# Reading a nanobody interface on the iron transporter FeoA

The surface this nanobody covers on FeoA, an iron transport protein from Gammaproteobacteria, is built mostly from strands, with a few loop residues alongside. It mixes hydrophobic side chains with polar and charged ones.

Target sequence: MLILSDLRAGDIGRVCGYYTGNIFYRQKLLAMGLVPNTQFLVIRKAPLGDPIQIQVRNFYLILRKDEAMQLIIEQVFG

Starting nanobody (VHH) sequence: EVQLVESGGGLVQPGRSLTLSCAASGFTVSSYWMGWYRQAPGKQRELVAAIFGEITYYADSVKGRFTISRDNAKNSIYLQMNSLRPEDTALYYCARGRRLFDEGSDAVWGQGTQVTVSS

In silico complex, binder last:
């Protein structure tokens, strides 16, 4: 099981779900547009893994580590 | 054998447009990250635009002016360059990679096509 924090810059992920332990993070991720089946591109990660910049369609999102840990993903390979 | 052949470069005036083409052989473009890099004299090569599936990436300096596209039937990618500026002058390379920013030994490069934007 992968979470967003496991990906490197340049990797593509796809949203599979959310950890159930924190409904506030789930609601925040949904509000940002990270709904199930959304593909995203990891643009950069700071050295400590926070913040993480991703691209969804034509816009960037900035995620903190605690947000990124809640997002269950799968990696899309090229 | 794997090959990338760029074409479409030339000398144009500022504000004009050019379309670059990259024909691929030996592999299917839709299966890889495909991208355009550029290198101006004395500068490091930089990623300009890339495409994989429906995902596109653009450098901030070209966003809104350049468009990457892919034609799977022709096994080719293109770079539409609008509103060209003198700072866009560079040798433009088509590249294949397994991920965005893939500039390692597994990357495949064309020979490049020169774009010169000058009055």
């Amino acid at each position: 099981m992968l979470i967003l924090s496991d990906l490197r810059a340049g990797d593509i992920g796809r949203v599979c779900g959310y950890y159930t332990g924190n409904i506030f993070y789930r609601q925040k991720l949904l509000a940002m547009g990270l709904v199930p089946n959304t593909q995203f591109l990891v643009i950069r990660k700071a050295p400590l893994g926070d913040p993480i910049q991703i691209q969804v369609r034509n816009f960037y999102l900035i995620l903190r580590k605690d947000e990124a840990m809640q997002l269950i993903i799968e990696q899309v390979f090229g | 054998e794997v090959q990338l052949v760029e074409s479409g470069g030339g000398l144009v005036q500022p504000g004009r447009s050019l379309t670059l083409s990259c024909a691929a052989s030996g592999f299917t473009v839709s299966s890889y990250w495909m991208g355009w890099y550029r290198q101006a004299p004395g500068k490091q090569r930089e990623l300009v635009a890339a495409i994989f599936g429906e995902i596109t990436y653009y450098a901030d300096s070209v966003k809104g002016r350049f468009t990457i596209s892919r034609d799977n039937a022709k096994n080719s990618i293109y770079l539409q360059m609008n509103s060209l500026r003198p700072e866009d002058t560079a040798l433009y390379y088509c590249a294949r990679g397994r991920r965005l920013f893939d500039e390692g030994s597994d990357a495949v490069w064309g020979q490049g096509t020169q774009v010169t934007v000058s009055s």

Numbering runs sequentially along each chain rather than by an antibody scheme, and residues belong to the binder unless marked as the target's. All structures and binding effects here are computed, not measured, and may be mistaken.

In the starting model, W33 in CDR1 and F52, I55 and Y57 in CDR2 cover a patch formed by target I12, L41, I43, F77 and G78. From CDR3, R99 reaches target D11, and L100 rests on target G10 and L41. Each round modifies the best design so far, and only improvements are carried forward.

## Round 1: W33F and R98T

W33 lies against target I12 and L41, while R98 in CDR3 has no steady contact. Does W33F with R98T confer improved recognition of the target?

Prediction: No, recognition is expected to worsen. No reliable bound arrangement emerges, so contacts cannot show which replacement is responsible.

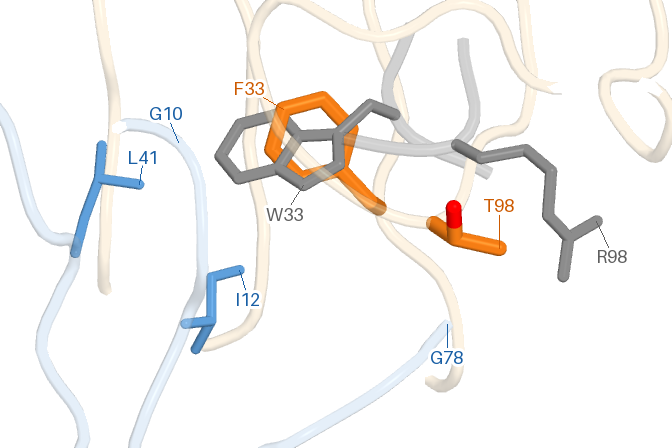
W33F and R98T near target G10, I12, L41 and G78, with old side chains in gray, new ones in orange and target residues in blue. The close-ups each come from a single predicted structure, whose polar contacts are dashed; the text goes by what most predictions agree on, which may be fewer bonds.

## Round 2: R99S and L100H

R99 forms a salt bridge with target D11 and a hydrogen bond to the backbone of target A9, close to the like charge of target R8. L100 covers target G10 and L41. True or false: would the variant with R99S and L100H outperform the best design so far?

Prediction: False, it is predicted to underperform, and its placement is uncertain. Removing a charge pair and a hydrophobic contact together may leave CDR3 little to hold.

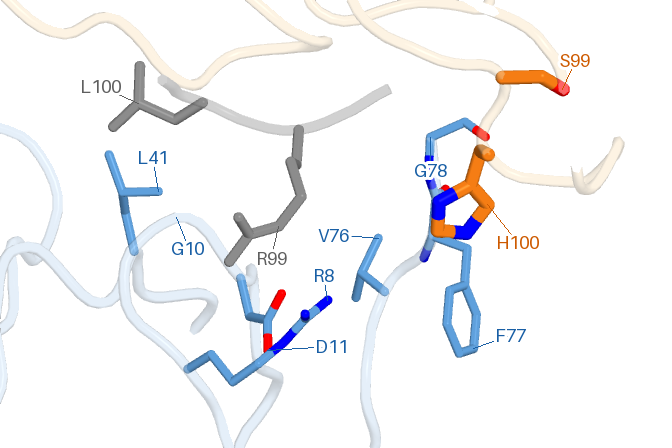
R99S and L100H, laid onto the earlier pose, with target R8, G10, D11, L41, V76, F77 and G78.

## Round 3: W33Y

W33Y puts a smaller ring bearing a hydroxyl where tryptophan meets target I12 and L41. Would this variant bind less well than the best design so far?

Prediction: Yes, modelled binding is weaker, with no dependable complex to explain why. Keeping position 33 aromatic is apparently not sufficient.

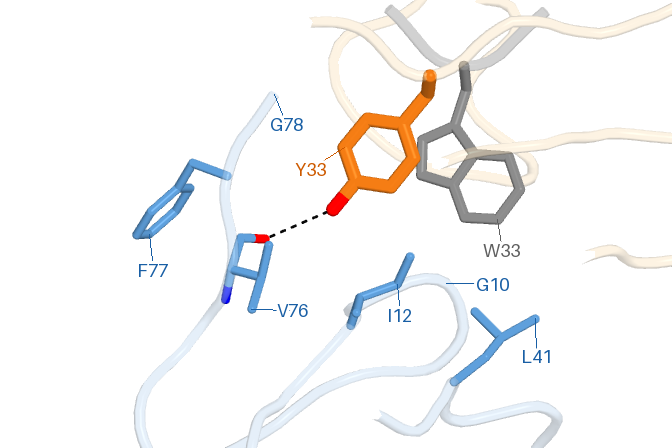
W33Y with target G10, I12, L41, V76, F77 and G78.

## Round 4: Y58Q

Y58 in CDR2 only grazes target Y60. Is the Y58Q variant a poorer binder than the best design so far?

Prediction: No, it is computed to be equivalent. Q58 also grazes target Y60, and F101 gains contact with target G10. The ring at position 58 seems dispensable, but a tie leaves Y58 in place.

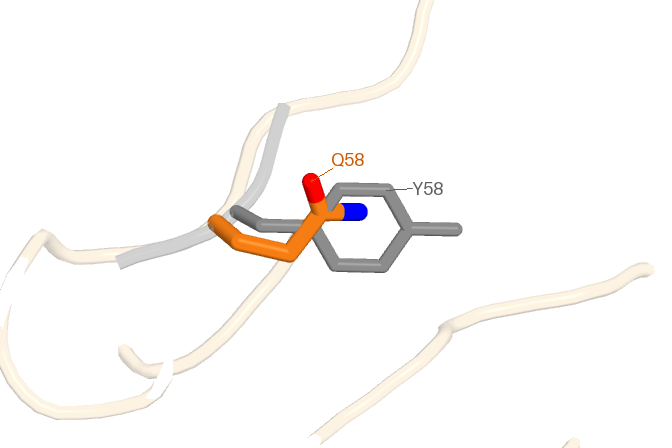
Y58Q, with no target residue near enough to draw.

## Round 5: T56P and Y58D

The backbone of T56 in CDR2 hydrogen-bonds to target Q55, and Y58 brushes target Y60. How does the variant with T56P and Y58D bind compared with the best design so far?

Prediction: It is expected to bind more weakly, and finds no convincing position. Proline restricts the backbone and lacks an amide hydrogen, which could disrupt that bond, though the added aspartate may also matter.

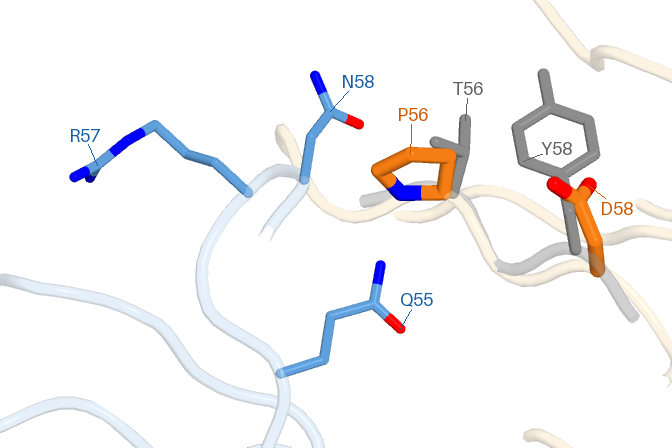
T56P and Y58D with target Q55, R57 and N58.

## Round 6: I55E and R99N

I55 sits on target I12 and L41, while R99 bonds to target A9 and D11. Does I55E with R99N improve recognition?

Prediction: No, predicted recognition worsens, and the bound geometry is unresolved. A carboxylate on a hydrophobic patch and a missing salt bridge are both plausible causes.

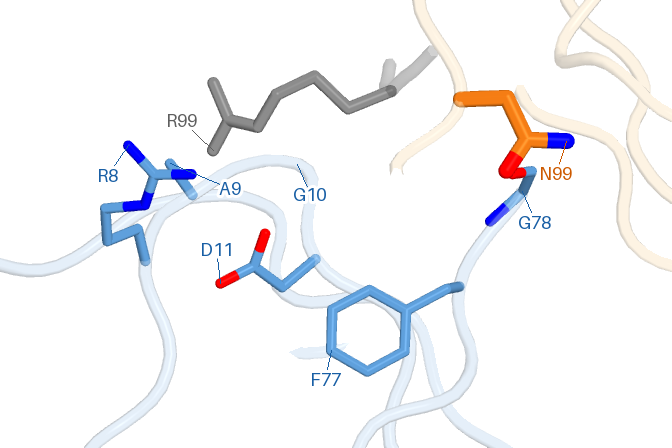
R99N, laid onto the earlier pose, with target R8, A9, G10, D11, F77 and G78.

## Round 7: L100S and F101P

In CDR3, L100 presses on target G10 and L41, and F101 skims target G10 and I43. True or false: would the variant with L100S and F101P outperform the best design so far?

Prediction: False, it is expected to fall short. No trustworthy complex results, but serine offers less hydrophobic surface and proline may bend the loop.

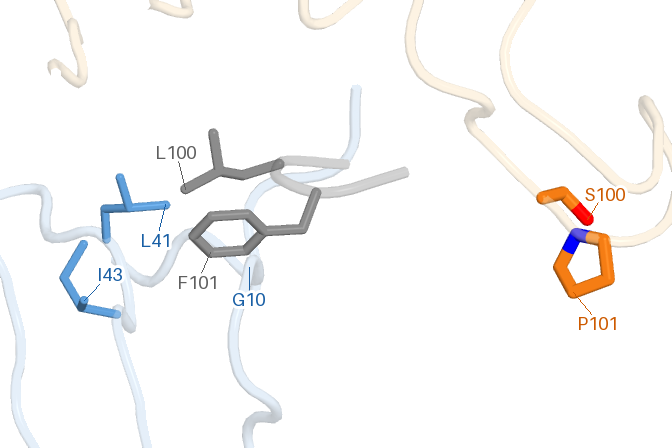
L100S and F101P, laid onto the earlier pose, with target G10, L41 and I43.

## Round 8: F52G

F52 in CDR2 lies against target I12, F77 and G78, and F52G removes its side chain. Would this variant bind less well than the best design so far?

Prediction: No, it is predicted to bind far better, and F52G is carried forward. G52 hardly reaches target I12 and F77, but other residues gain. W33 now hydrogen-bonds to the backbone of target G10 and meets target F77, while the E54 backbone bonds to target Q39. The bulky ring probably kept the surrounding loops from settling, so a residue can touch the target and still be in the way.

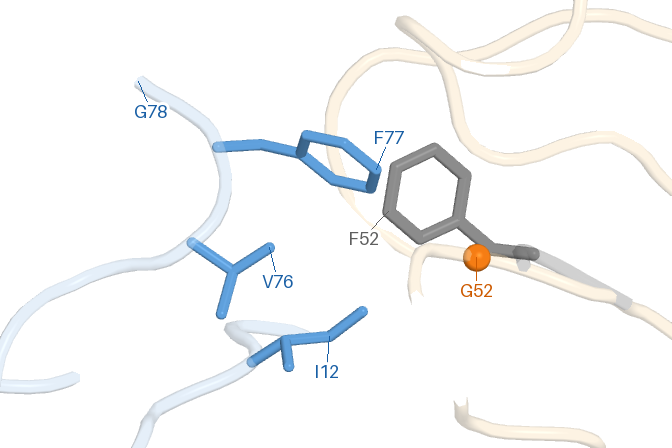
F52G with target I12, V76, F77 and G78.

## Round 9: S31Y and W33R

In CDR1, S31 brushes target F77, while W33 bonds to target G10 and covers target I12, L41 and F77. Is the variant with S31Y and W33R a poorer binder than the best design so far?

Prediction: Yes, it is modelled as poorer. Y31 only skims target F77 and G78. R33 keeps target F77 and bonds to the backbone of target V76, but loses tryptophan's other contacts. L100 shifts from target G10 to target I12, and F101 reaches target L41. A charge may suit this hydrophobic patch poorly, although neither replacement is tested alone.

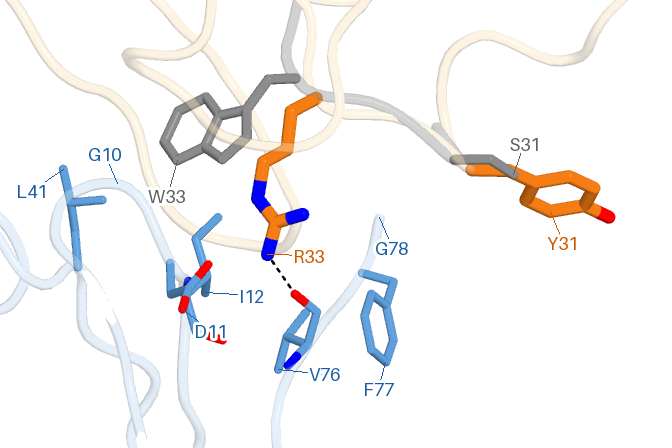
S31Y and W33R with target G10, D11, I12, L41, V76, F77 and G78.

## Round 10: R99T

R99 now lies along target A9, G10 and D11, keeping its salt bridge. How does the R99T variant bind compared with the best design so far?

Prediction: Its computed binding is far weaker. T99 scarcely reaches target G10 and D11. This single replacement suggests that arginine's length and charge outweigh any repulsion from target R8.

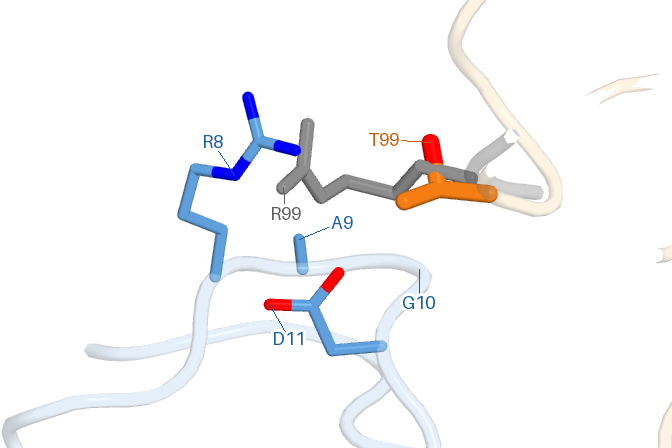
R99T with target R8, A9, G10 and D11.

## Round 11: I55V

I55 now nestles against target I12, Q39, F40 and L41. Does I55V, which removes one carbon, confer improved recognition?

Prediction: No, predicted recognition is essentially unaffected, and I55 stays. Valine reaches the same residues, though W33 loses contact with target F77. Either branched hydrophobic side chain appears adequate.

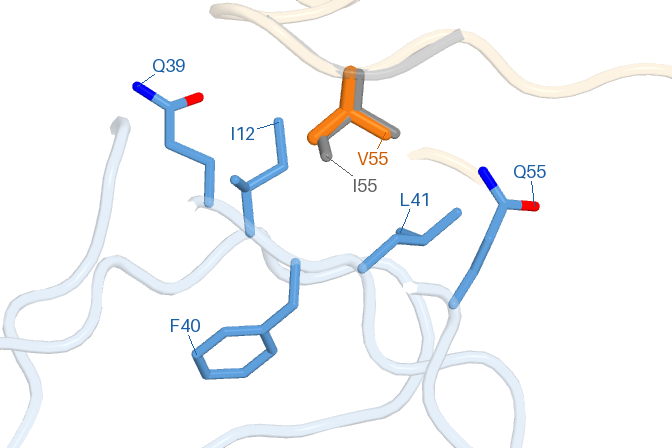
I55V with target I12, Q39, F40, L41 and Q55.

## Round 12: T56R

T56 engages target Q55 through its backbone. True or false: would the T56R variant outperform the best design so far?

Prediction: False, the two are expected to tie, so T56 stays. R56 makes the same backbone hydrogen bond, which probably explains why so different a side chain is tolerated.

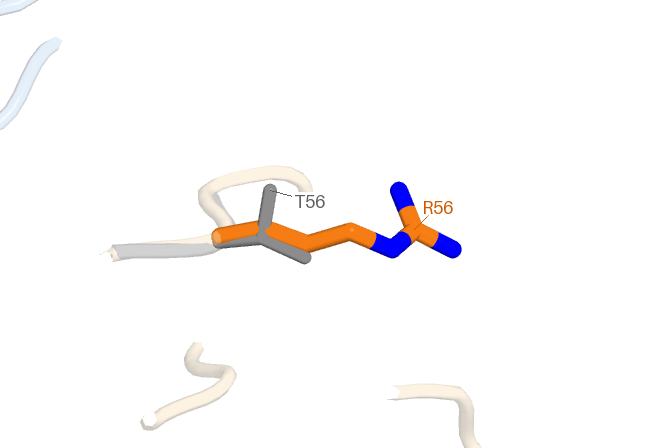
T56R, with no target residue near enough to draw.

## Round 13: E54K

E54 in CDR2 leans on target Q39 and bonds to it through the binder's backbone. Would the charge-reversed E54K variant bind less well than the best design so far?

Prediction: Yes, it is predicted to bind less well. K54 keeps both interactions, while F101 loses contact with target I43. The local contacts do not explain the decline.

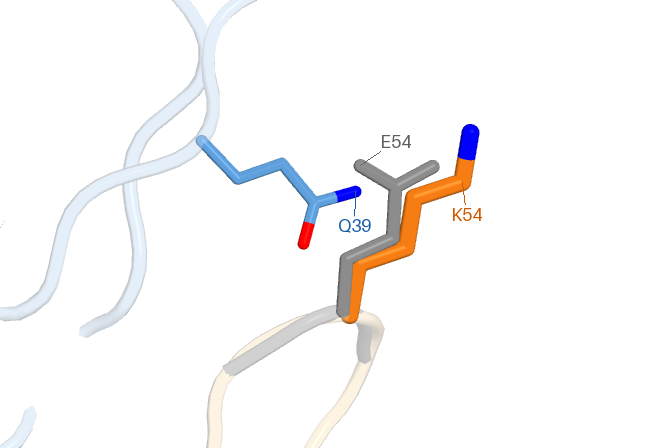
E54K with target Q39.

## Round 14: G53S

G53 in CDR2 sits just within reach of target I12, Q39 and F77. Is the G53S variant a poorer binder than the best design so far?

Prediction: Yes, it is computed to be poorer. S53 brushes only target Q39. R99 gains a bond to the backbone of target A9, but W33 loses its hold on target G10, L41 and F77. Glycine's small size or flexibility may be what lets the neighbouring loop sit closely.

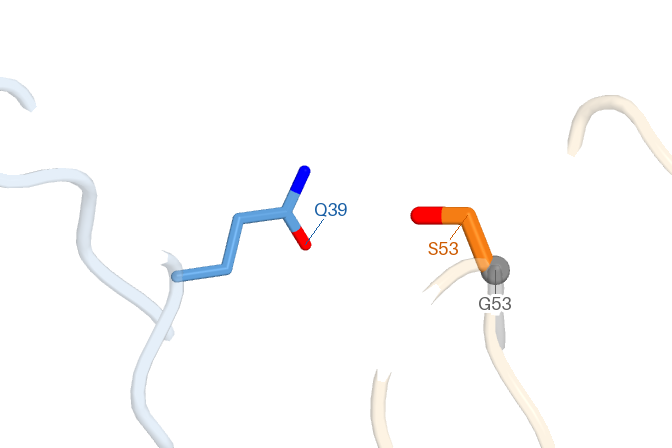
G53S with target Q39, the old binder laid onto the new pose.

## Round 15: G52H and R99N

G52 lightly touches target I12 and F77, while R99 runs along target A9 and G10 and pairs with target D11. How does the variant with G52H and R99N bind compared with the best design so far?

Prediction: It is expected to bind more weakly. H52 contacts target I12 and G78, and the W33 and E54 interactions gained in round 8 disappear. N99 hydrogen-bonds to target G10 and D11 but cannot form a salt bridge. Restored bulk and lost charge may both contribute.

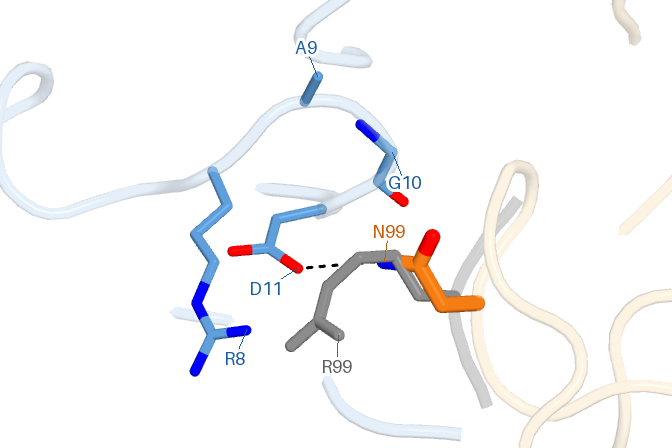
R99N with target R8, A9, G10 and D11.

## Round 16: W33L and G97V

W33 bonds to the backbone of target G10 and covers target I12, L41 and F77. G97 in CDR3 has no lasting contact. Does W33L with G97V confer improved recognition?

Prediction: Yes, predicted recognition improves greatly, and both replacements are carried forward with F52G. L33 keeps only target F77, V97 makes no steady contact, and D102 gains a salt bridge with target R8. A smaller residue at 33 or a stiffer backbone at 97 might reposition CDR3, but neither can be credited alone.

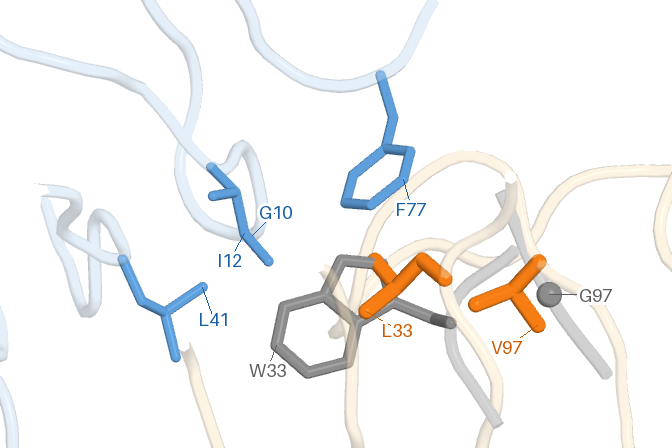
W33L and G97V with target G10, I12, L41 and F77.

## Round 17: L33E and L100F

L33 rests on target F77. L100 contacts target G10 and L41, sharing a backbone-to-backbone hydrogen bond with the former. True or false: would the variant with L33E and L100F outperform the best design so far?

Prediction: False, it is predicted to underperform by a wide margin. F100 keeps leucine's contacts and adds target I12, and G53 gains a backbone bond with target G78. However, E33 lies against hydrophobic target I12, and D102 loses its bridge to target R8. Burying a charge or crowding CDR3 could cost more than the added contacts return.

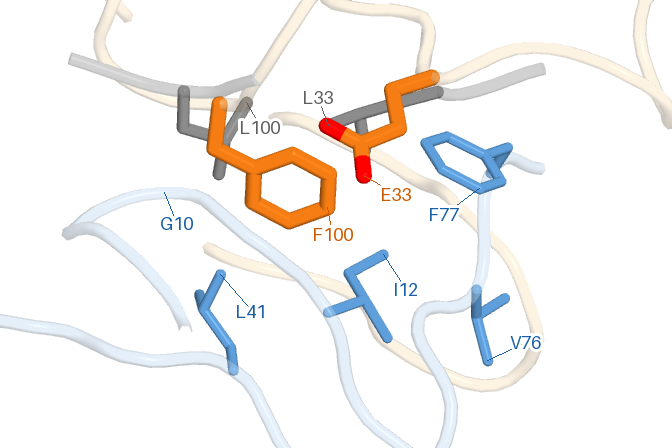
L33E and L100F with target G10, I12, L41, V76 and F77.

## Round 18: R99Y

R99 now lies against target R8 and G10 while pairing with target D11. Would the R99Y variant bind less well than the best design so far?

Prediction: Yes, modelled binding is far weaker, and the binder cannot be placed reliably. Tyrosine is large but neutral, suggesting that size cannot substitute for the charge pair.

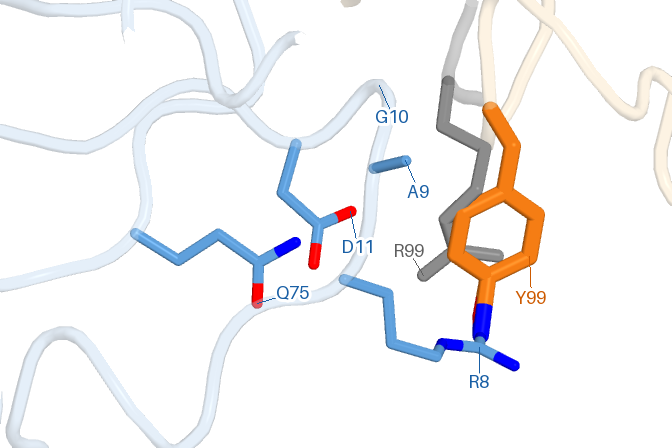
R99Y with target R8, A9, G10, D11 and Q75.

## Round 19: R99A

R99A leaves only a methyl group where arginine meets target R8, G10 and D11. Is this variant a poorer binder than the best design so far?

Prediction: Yes, it is computed to be far poorer. A99 hardly touches target G10 and D11, L100 no longer presses on target G10, and D102 loses its bridge to target R8. Arginine seems to hold the rest of CDR3 in place too.

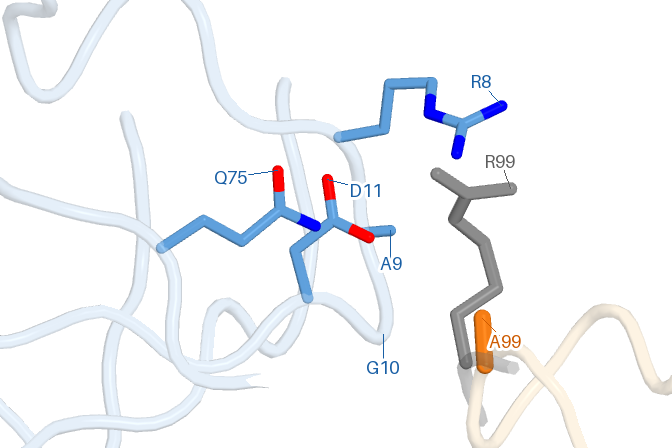
R99A with target R8, A9, G10, D11 and Q75.

## The design with W33L, F52G and G97V

The best design overall combines these replacements. It is predicted to bind far better than the start, with a confidently modelled interface.

Final sequence: EVQLVESGGGLVQPGRSLTLSCAASGFTVSSYLMGWYRQAPGKQRELVAAIGGEITYYADSVKGRFTISRDNAKNSIYLQMNSLRPEDTALYYCARVRRLFDEGSDAVWGQGTQVTVSS

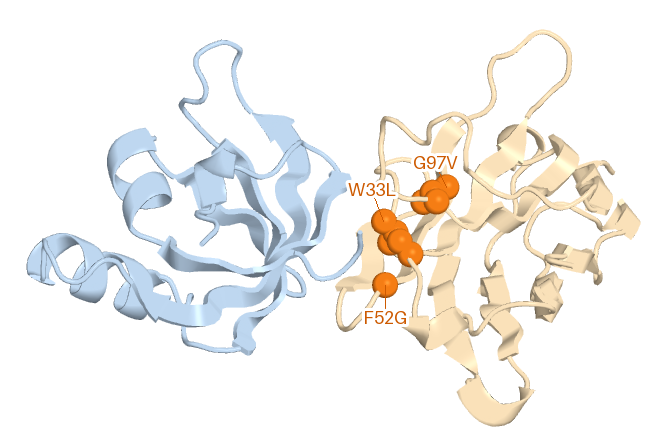
The whole final complex, with the target in pale blue, the binder in pale orange and the side chains that differ from the start as orange spheres.

## What FeoA wants from a binder

In CDR3, the predictions favor complementary charges, with R99 facing target D11 and D102 facing target R8. Between them, hydrophobic L100 and F101 cover target A9, G10, L41 and I43.

In CDR2, they favor glycine at 52 and 53, isoleucine or valine at 55 against target I12 and L41, and backbones at 54 and 56 free to bond with target Q39 and Q55. Y57 on target L41 and I43, and framework K63 bonded to target Y60, also belong to the interface but are never varied. In CDR1, leucine at 33 against target F77 is favored when paired with valine at 97.

The predictions argue most strongly against replacing R99 with a neutral residue. They also discourage bulk at 52, serine at 53 and lysine at 54. Charge at 33 or 55 and proline at 56 or 101 look unfavorable too, though that evidence comes only from paired replacements.